# Designing a minibinder against a DUF3052 domain-containing protein

The target is a bacterial DUF3052 domain-containing protein, and the binder is a small helical protein of 90 residues. The site poses a mixed chemical problem: a greasy strand surface ringed by charge, mostly positive. A binder has to cover the first while answering the second.

Every structure and outcome here is computed, not measured: these are a structural model's likely but unverified predictions.

Target sequence: MTNPTGYSGTPLARKLGITAGSRLVARHAPDEYAQWVAPLPPDVSFGRRVTEATDLVHVFVVDRSVLERELVSLRKAVRADAAVWVSWPKKASKVPTDVSEDVIREACLPLGFVDVKVCAVSDVWSGLKLVIRKELR

Starting binder sequence: MRHVKEGEEEVRYYAELYKKAKEEGVDFESPAVDPVIDDFEDFVRNGEPTEAKALELYRAFLAVARAAEDEQDKVYAYFWASQVAEYFLL

The predicted pose of the binder on its target:
Amino acid sequence: MTNPTGYSGTPLARKLGITAGSRLVARHAPDEYAQWVAPLPPDVSFGRRVTEATDLVHVFVVDRSVLERELVSLRKAVRADAAVWVSWPKKASKVPTDVSEDVIREACLPLGFVDVKVCAVSDVWSGLKLVIRKELR
Amino acid sequence: MRHVKEGEEEVRYYAELYKKAKEEGVDFESPAVDPVIDDFEDFVRNGEPTEAKALELYRAFLAVARAAEDEQDKVYAYFWASQVAEYFLL
């Protein structure tokens, strides 16, 4: 089992900001996602759709066009104080992608998101945490 | 960054190193830097959006960057200083 616990040994769920009672939506996530975020805090649940109850969305993308559509959709769907994690393949993974950290910033900033945190999600996937600027809520 | 002259050269230099490191596949995380990143997130989500508070965060990243013995931590902290400046101090 590969568990990307990072430099300090901190569990991935904690790095993502998953807390007790969190309601999550994972979009396009690899089958291993549940394994990577285990163990979860108590009373965490996964939904199929983003609603006003959703606390955190984690979207996985390899195509810039998909990223752009997902971010526009999420900006409309998420509660203003929810977090959106975007994951894309690391350069070193050799998985083909036209998404990079800078591409995500270019796509998200005009929508009112700000990137506030980066972490490795797995050997293949990087993650960038997006939140909506307070002055736009 | 018209209001921020302290650290400007270091921030520019290390922000470029951050970009190169990411292209080479470096995974950044740091017990020294991450607490300031958490403070930055709290500011963005919950804080008053004042230049004074943003400047406090910028200086906190500079302090960590300057104190860092590990070059990767230094690159990481200066990069986030650059983001604070770009997003909130222009």
């Amino acid at each position: 089992m590969t568990n990307p616990t990072g430099y300090s040994g901190t569990p991935l769920a904690r790095k993502l900001g998953i807390t007790a009672g969190s309601r999550l939506v994972a979009r396009h996530a690899p089958d291993e996602y549940a394994q990577w975020v285990a163990p979860l805090p108590p009373d965490v649940s996964f939904g199929r759709r983003v609603t006003e109850a959703t606390d955190l969305v984690h979207v996985f993308v390899v195509d810039r066009s998909v990223l752009e559509r997902e971010l526009v959709s999420l900006r409309k769907a998420v509660r203003a104080d929810a977090a959106v994690w975007v994951s894309w393949p690391k350069k070193a993974s050799k998985v083909p992608t036209d998404v990079s950290e800078d591409v995500i910033r270019e796509a998200c900033l005009p929508l009112g998101f700000v990137d506030v945190k980066v972490c490795a999600v797995s050997d293949v996937w990087s993650g960038l945490k997006l939140v909506i600027r307070k002055e736009l809520r | 960054m018209r209001h921020v002259k302290e650290g400007e050269e270091e921030v520019r230099y290390y922000a470029e190193l951050y970009k190169k490191a990411k292209e080479e596949g470096v995974d950044f995380e740091s017990p020294a830097v991450d607490p300031v990143i958490d403070d930055f997130e709290d500011f963005v989500r919950n804080g008053e959006p004042t230049e004074a508070k943003a400047l406090e965060l910028y200086r906190a990243f500079l302090a960590v960057a300057r104190a860092a013995e590990d070059e990767q931590d230094k690159v990481y902290a200066y990069f986030w200083a650059s983001q604070v400046a770009e997003y909130f101090l222009l």

On the target, Val114, Val116, Val118 and Val131 form the greasy part. Around them stand Lys15, Lys90, Lys91, Arg105, Lys117, Lys129, Arg133 and Lys134, with a few acids, notably Glu101, Asp115 and Glu135. The starting binder lays helices 1, 2 and 4 and the loop after helix 1 against this surface, while helix 3 stays away from it. Each trial below is compared with the running best, which at first is this starting design.

## 1. Tyr18Gly, Glu29Pro and Glu41Gln

This trial makes three replacements: Tyr18Gly in helix 1, Glu29Pro in the following loop and Glu41Gln in helix 2. It scores far below the running best, which stays as it was. Before the change, Tyr18 packs against and hydrogen-bonds to target Glu101, Glu29 pairs with target Lys15 and touches Gly6 and Tyr7, and Glu41 pairs with target Lys129. Afterwards the model cannot place the binder with any certainty, so there are no new contacts to read. Losing two acids that face lysines probably hurts, but the shares of the three cannot be separated.

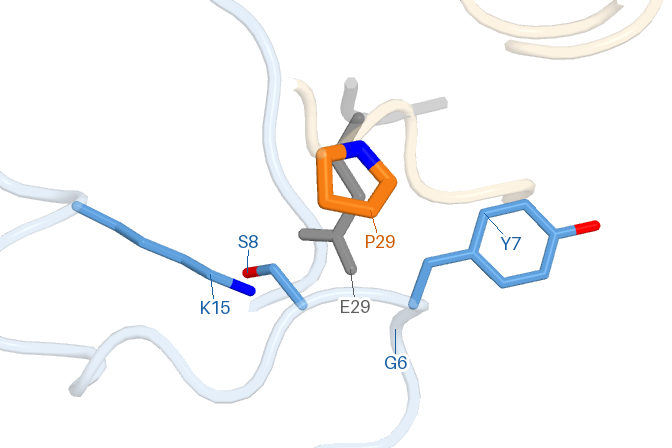
Close-up of Glu29Pro in the binder, with target residues Gly6, Tyr7, Ser8 and Lys15; the old side chain is gray, the new one orange and the target's residues blue. The close-ups each come from a single predicted structure, whose polar contacts are dashed; a bond that most other predictions lack is treated as absent in the text.

## 2. Asn46Val

Here a single replacement, Asn46Val, falls near the end of helix 2. It ranks worse than the running best and is not kept. Asn46 uses its backbone, not its side chain, to hydrogen-bond to target Lys134. With valine that bond is gone and only a marginal contact remains. Nearby, binder Val44 gains packing on target Arg133, while Pro31 loses Tyr7. A greasy side chain is probably a poor neighbor for a charged lysine.

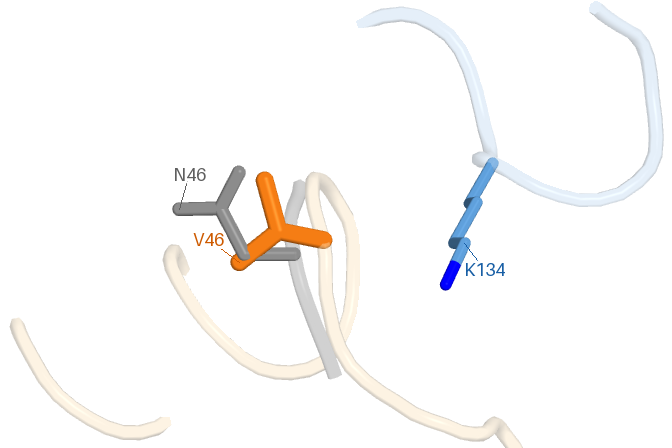
Close-up of Asn46Val in the binder, with target residue Lys134.

## 3. Lys19Leu, Phe40Tyr and Phe79Tyr

The replacements are Lys19Leu in helix 1, Phe40Tyr in helix 2 and Phe79Tyr in helix 4. Together they make a far poorer predicted binder, and the running best stands. Lys19 has only a slight contact with target Asp102, and Leu19 has none. Tyr40 still packs on target Val116, as Phe40 does. Tyr79 exchanges packing on target Arg105 for hydrogen bonds to Arg105 and Glu101. In the binder's loop, Glu29 and Pro31 both lose their contacts with target Tyr7. These changes do not explain so large a drop, nor show which replacement causes it.

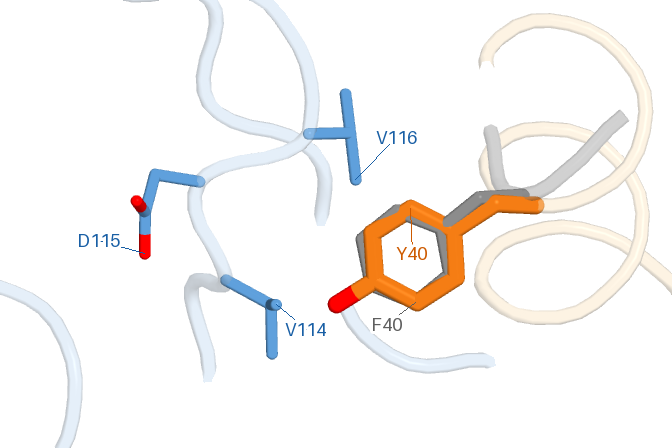
Close-up of Phe40Tyr in the binder, with target residues Val114, Asp115 and Val116.

## 4. Ile37Gln

Ile37Gln is a lone replacement in helix 2, over the target's strand. By the model it is more likely to bind, so it becomes the running best and Gln37 is carried forward. Ile37 packs only on target Lys117. Gln37 packs on Lys117 and Val116, and its side chain hydrogen-bonds to the backbone of Val116. Binder Glu48 also gains a salt bridge with target Lys134, although Tyr76 loses its packing on Val118. The likely reason is polarity: glutamine can hydrogen-bond to a strand's backbone, and isoleucine's side chain cannot.

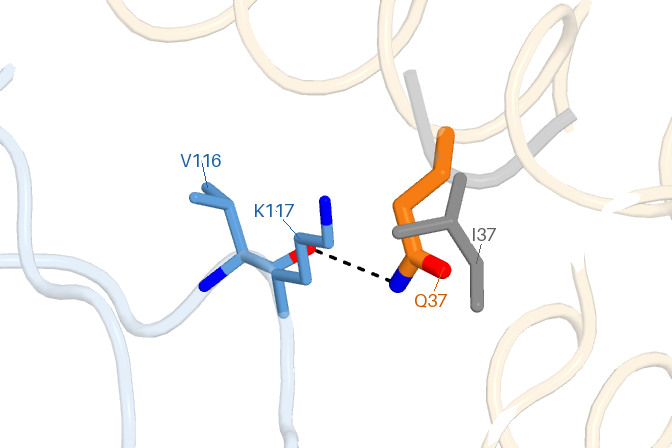
Close-up of Ile37Gln in the binder, with target residues Val116 and Lys117.

## 5. Glu23Gln, Glu29Leu and Phe79Thr

Three replacements are made on the new running best: Glu23Gln in helix 1, Glu29Leu in the loop and Phe79Thr in helix 4. Predicted binding is greatly reduced, and none is kept. Glu23 forms a salt bridge with target Lys91, which Gln23 hardly touches. Glu29 pairs with target Lys15 and hydrogen-bonds to Ser8; Leu29 merely packs on Lys15 and Cys119. Thr79 loses the packing on Arg105. Removing two negative charges that face lysines is a plausible cause, though the smaller residue at position 79 may contribute.

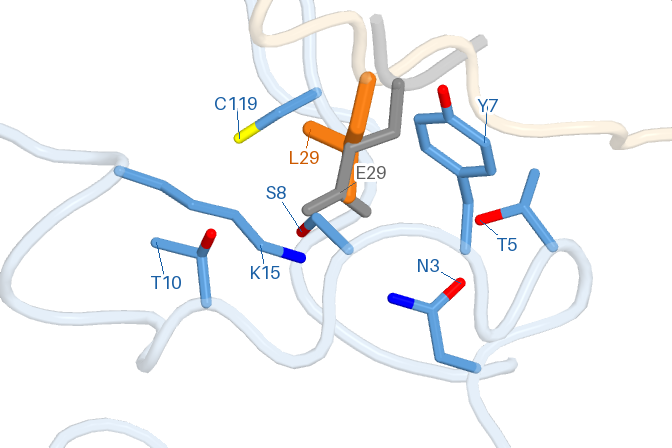
Close-up of Glu29Leu in the binder, with target residues including Tyr7, Ser8, Lys15 and Cys119.

## 6. Glu23Gly, Gln37Leu and Phe40Leu

This trial combines Glu23Gly in helix 1 with Gln37Leu and Phe40Leu in helix 2. The result scores below the running best, which is unchanged. Gly23 gives up the salt bridge with target Lys91. Leu37 loses the hydrogen bond to the backbone of Val116 and keeps only a weak touch on that residue, while Leu40 packs on Val116 much as Phe40 does. The lost polar contacts probably matter, but the trial does not say which one matters most.

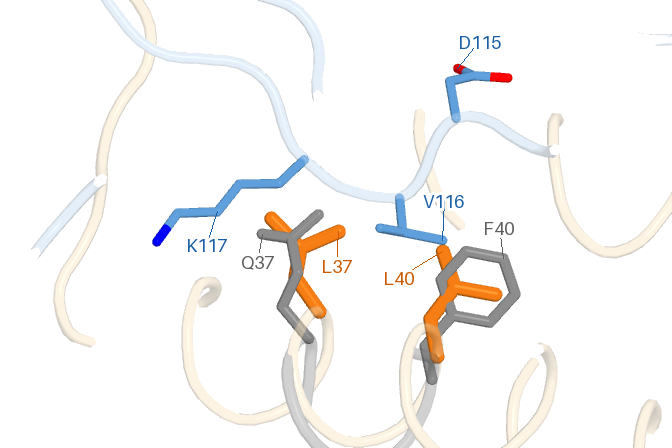
Close-up of Phe40Leu and Gln37Leu in the binder, with target residues Asp115, Val116 and Lys117.

## 7. Gly25Ala, Arg45Lys and Phe88Tyr

Gly25Ala lies in the loop after helix 1, Arg45Lys in helix 2 and Phe88Tyr in helix 4. As a set they leave predicted binding about unchanged, and they are not carried forward. Ala25 gains packing on target Ala92. Lys45 keeps the side-chain hydrogen bond to the backbone of Asp81 and the packing on Val131, and Tyr88 still packs on Arg133. The likely reason for the level result is that positions 45 and 88 keep their positive charge and aromatic ring.

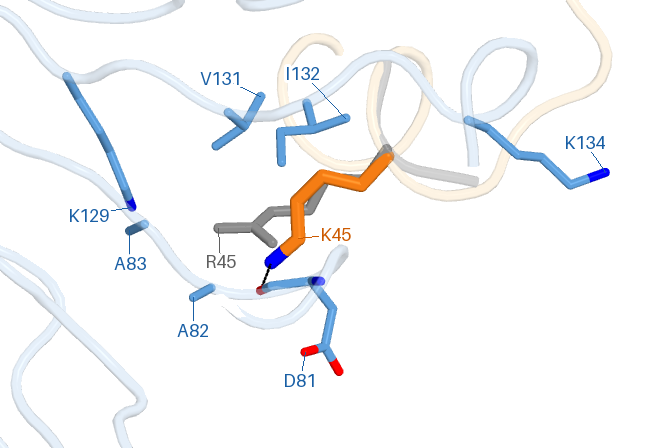
Close-up of Arg45Lys in the binder, with target residues including Asp81, Lys129 and Val131.

## 8. Gln83Tyr

Gln83Tyr is a single replacement in helix 4. It ranks worse than the running best and is dropped. Gln83 only grazes target Arg105 and Asp115, whereas Tyr83 packs on both and on Val114, and hydrogen-bonds to Asp115. The cost appears next door: binder Phe79 loses Arg105, and Tyr87 loses its packing on Val114 and its hydrogen bond to Asp115. The bulky newcomer seems to take over its neighbors' contacts more than it adds new ones.

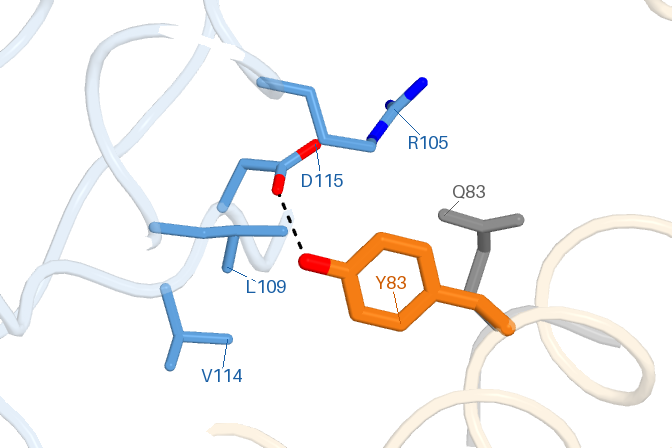
Close-up of Gln83Tyr in the binder, with target residues Arg105, Leu109, Val114 and Asp115.

## 9. Glu23Asp

The replacement Glu23Asp shortens an acid in helix 1. Its score is level with the running best, which is retained. Asp23 keeps the salt bridge with target Lys91 and also packs on it, while binder Lys22 gains a hydrogen bond to target Ser126. Keeping the negative charge probably explains why so little changes.

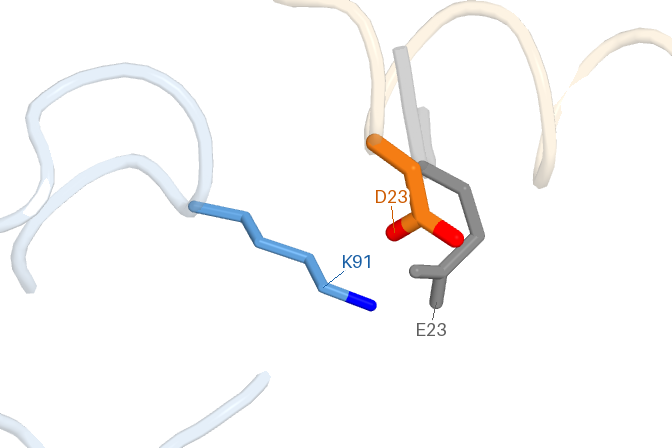
Close-up of Glu23Asp in the binder, with target residue Lys91.

## 10. Glu23Asp, Asn46Asp and Phe88Glu

Glu23Asp returns, now joined by Asn46Asp in helix 2 and Phe88Glu in helix 4. The trio is a poorer predicted binder than the running best, so none is kept. Asp23 again holds target Lys91, and position 46 has only a faint contact with Lys134 before and after. Glu88, however, loses Phe88's packing on target Arg133 and forms no steady contact in return. Since Glu23Asp alone is roughly neutral, the fall more likely involves the other two, perhaps the lost aromatic ring.

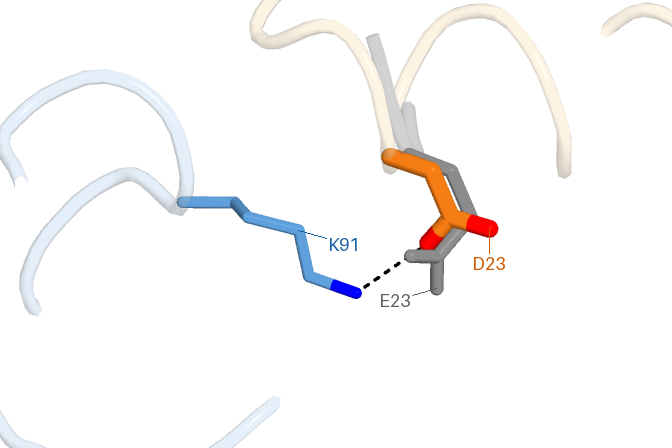
Close-up of Glu23Asp in the binder, in the trial that also carries Asn46Asp and Phe88Glu, with target residue Lys91.

## 11. Val44Tyr

Val44Tyr puts a large aromatic residue in helix 2, at the center of the greasy patch. By the model it is much less likely to bind, and Val44 remains. Val44 packs on target Val114, Val116, Val131 and Arg133. Tyr44 keeps all of these but Val131, along with the backbone hydrogen bond to Lys134. In helix 4, Phe79 loses Arg105 and Tyr87 loses its packing on Asp115. Tyrosine is probably too large for this spot.

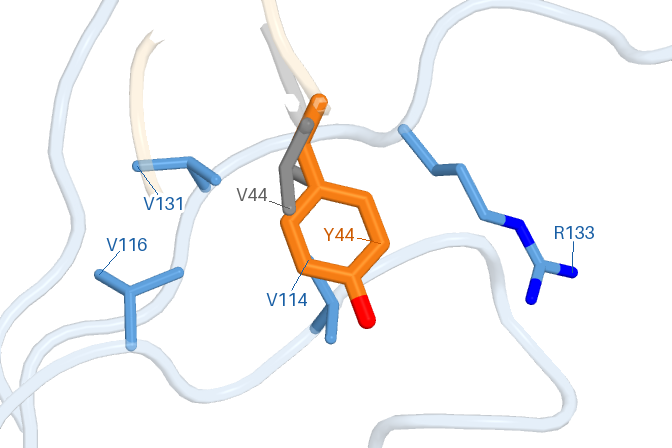
Close-up of Val44Tyr in the binder, with target residues Val114, Val116, Val131 and Arg133.

## 12. Gly47Glu

Gly47Glu adds an acid in the loop after helix 2. Predicted binding is essentially unchanged, and the replacement is not adopted. Both Gly47 and Glu47 make only slight contact with target Lys134. An opposite charge nearby seems to bring little when no salt bridge forms.

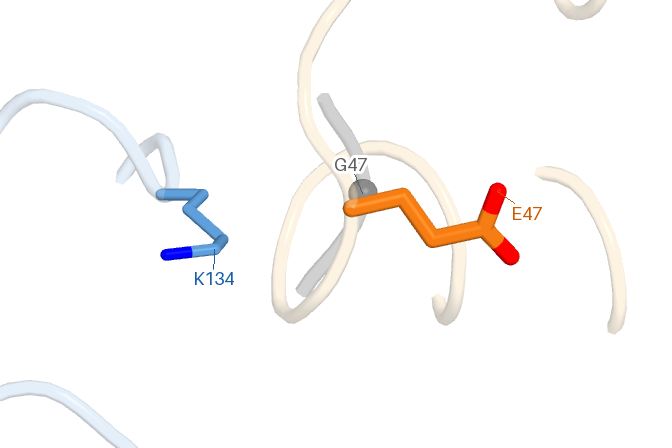
Close-up of Gly47Glu in the binder, with target residue Lys134.

## 13. Val4Leu, Lys22Arg and Gln83Lys

Val4Leu is near the binder's start, Lys22Arg in helix 1 and Gln83Lys in helix 4. The combination scores above the running best and replaces it, so all three are carried forward. Arg22 keeps the salt bridge with target Glu101 and adds a hydrogen bond to Ser126. Lys83 packs on target Arg105 despite their like charges, and position 4 touches nothing on the target in either form. Arginine's extra hydrogen bond is a reasonable explanation, but no trial isolates it.

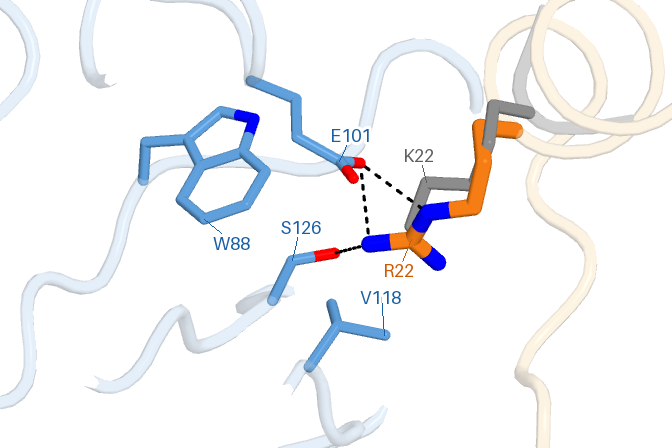
Close-up of Lys22Arg in the binder, with target residues Trp88, Glu101, Val118 and Ser126.

## 14. Pro35Gln

Pro35Gln is a replacement in helix 2, away from the target. It ranks about equal to the running best, which stays in place. Neither Pro35 nor Gln35 has a steady target contact, which fits the flat result. Binder Gln37 does lose its hydrogen bond to the backbone of Val116, so that bond may count for less than it first seems.

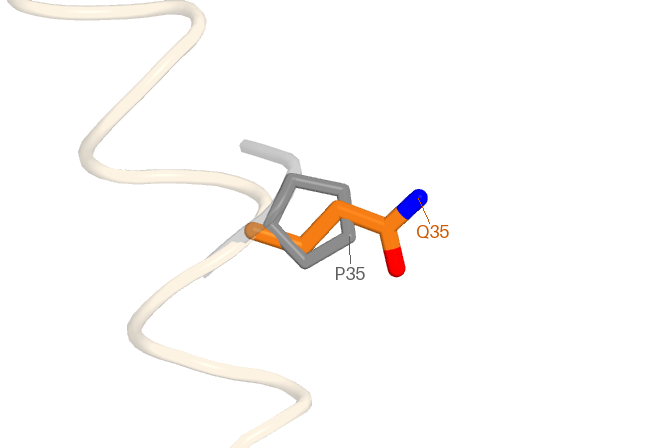
Close-up of Pro35Gln in the binder, with no target residue close enough to be drawn.

## 15. Asp27Tyr, Glu41Gln and Pro49Lys

The replacements are Asp27Tyr in the loop after helix 1, Glu41Gln in helix 2 and Pro49Lys in the loop after it. Predicted binding is reduced, and the running best is kept. Tyr27 packs on target Cys119 and Ala120 but loses the salt bridge with Lys90. Gln41 replaces a salt bridge to Lys129 with a hydrogen bond, while Lys49 gains a salt bridge with Glu135. Two lost acids facing lysines may outweigh the one new pairing, though the shares remain unknown.

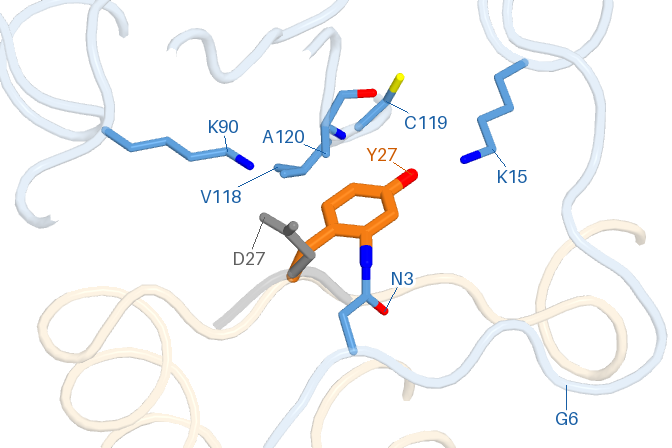
Close-up of Asp27Tyr in the binder, with target residues including Lys15, Lys90, Cys119 and Ala120.

## 16. Ala52Glu, Ala54Leu and Ala67Gly

All three replacements, Ala52Glu, Ala54Leu and Ala67Gly, lie in helix 3, which does not meet the target. The design nevertheless ranks far worse, and the running best remains. The binder shifts on the target: Gln37 and Tyr76 lose hydrogen bonds to the backbones of Val116 and Val118, and Phe79 loses Arg105. With no direct contacts to blame, the cause may lie in the binder's own packing, as the new side chains differ in size and charge.

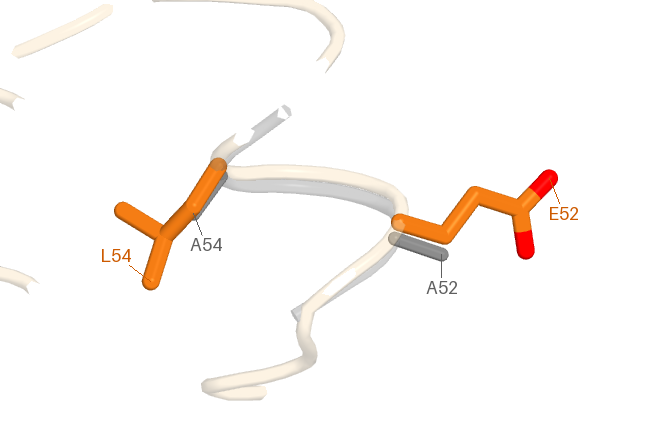
Close-up of Ala52Glu and Ala54Leu in the binder, with no target residue close enough to be drawn.

## 17. Pro49Arg

Pro49Arg adds a positive charge in the loop after helix 2. It scores below the running best and is not kept. Pro49 hardly meets target Glu135, whereas Arg49 forms a salt bridge with it but also sits close to the like-charged Arg133. Elsewhere, Gln37 and Tyr76 lose their hydrogen bonds to the target's backbone. Repulsion from Arg133 may offset the new pairing.

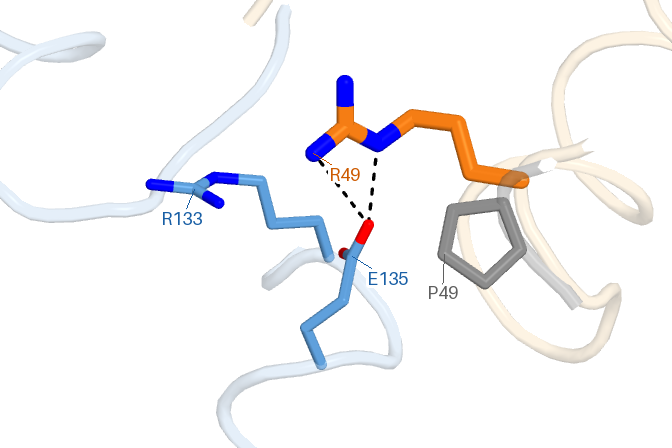
Close-up of Pro49Arg in the binder, with target residues Arg133 and Glu135.

## The final design

The best design overall is the one from trial 13. It carries Val4Leu, Lys22Arg, Ile37Gln and Gln83Lys, and ranks better than the starting design by the model.

Final binder sequence: MRHLKEGEEEVRYYAELYKKAREEGVDFESPAVDPVQDDFEDFVRNGEPTEAKALELYRAFLAVARAAEDEQDKVYAYFWASKVAEYFLL

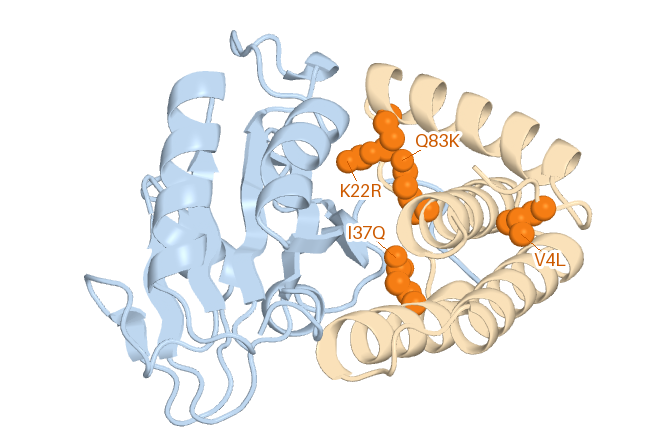
The whole final complex, with the target pale blue, the binder pale orange and the side chains that differ from the start shown as orange spheres.

## What this target wants from a binder

The predictions favor acids facing the target's lysines: position 23 for Lys91, 27 for Lys90, 29 for Lys15 and 41 for Lys129. Aspartate serves as well as glutamate at 23. Uncharged replacements at these four positions appear only in combinations that rank worse, so the pattern is consistent but not isolated.

Over the strand, position 44 favors a compact greasy side chain, and tyrosine there is strongly disfavored. Position 37 favors glutamine over isoleucine. In helix 4, aromatic residues at 79, 87 and 88 cover Arg105, Asp115 and Arg133; tyrosine seems tolerated at 88, but crowding them with another aromatic at 83 is unfavorable. Arginine at 22, facing Glu101 and Ser126, and lysine at 83 belong to an improved combination, so their separate worth is unproven.

The model also advises against valine at 46 and arginine at 49, and suggests caution in helix 3, where changes far from the target can still weaken predicted binding.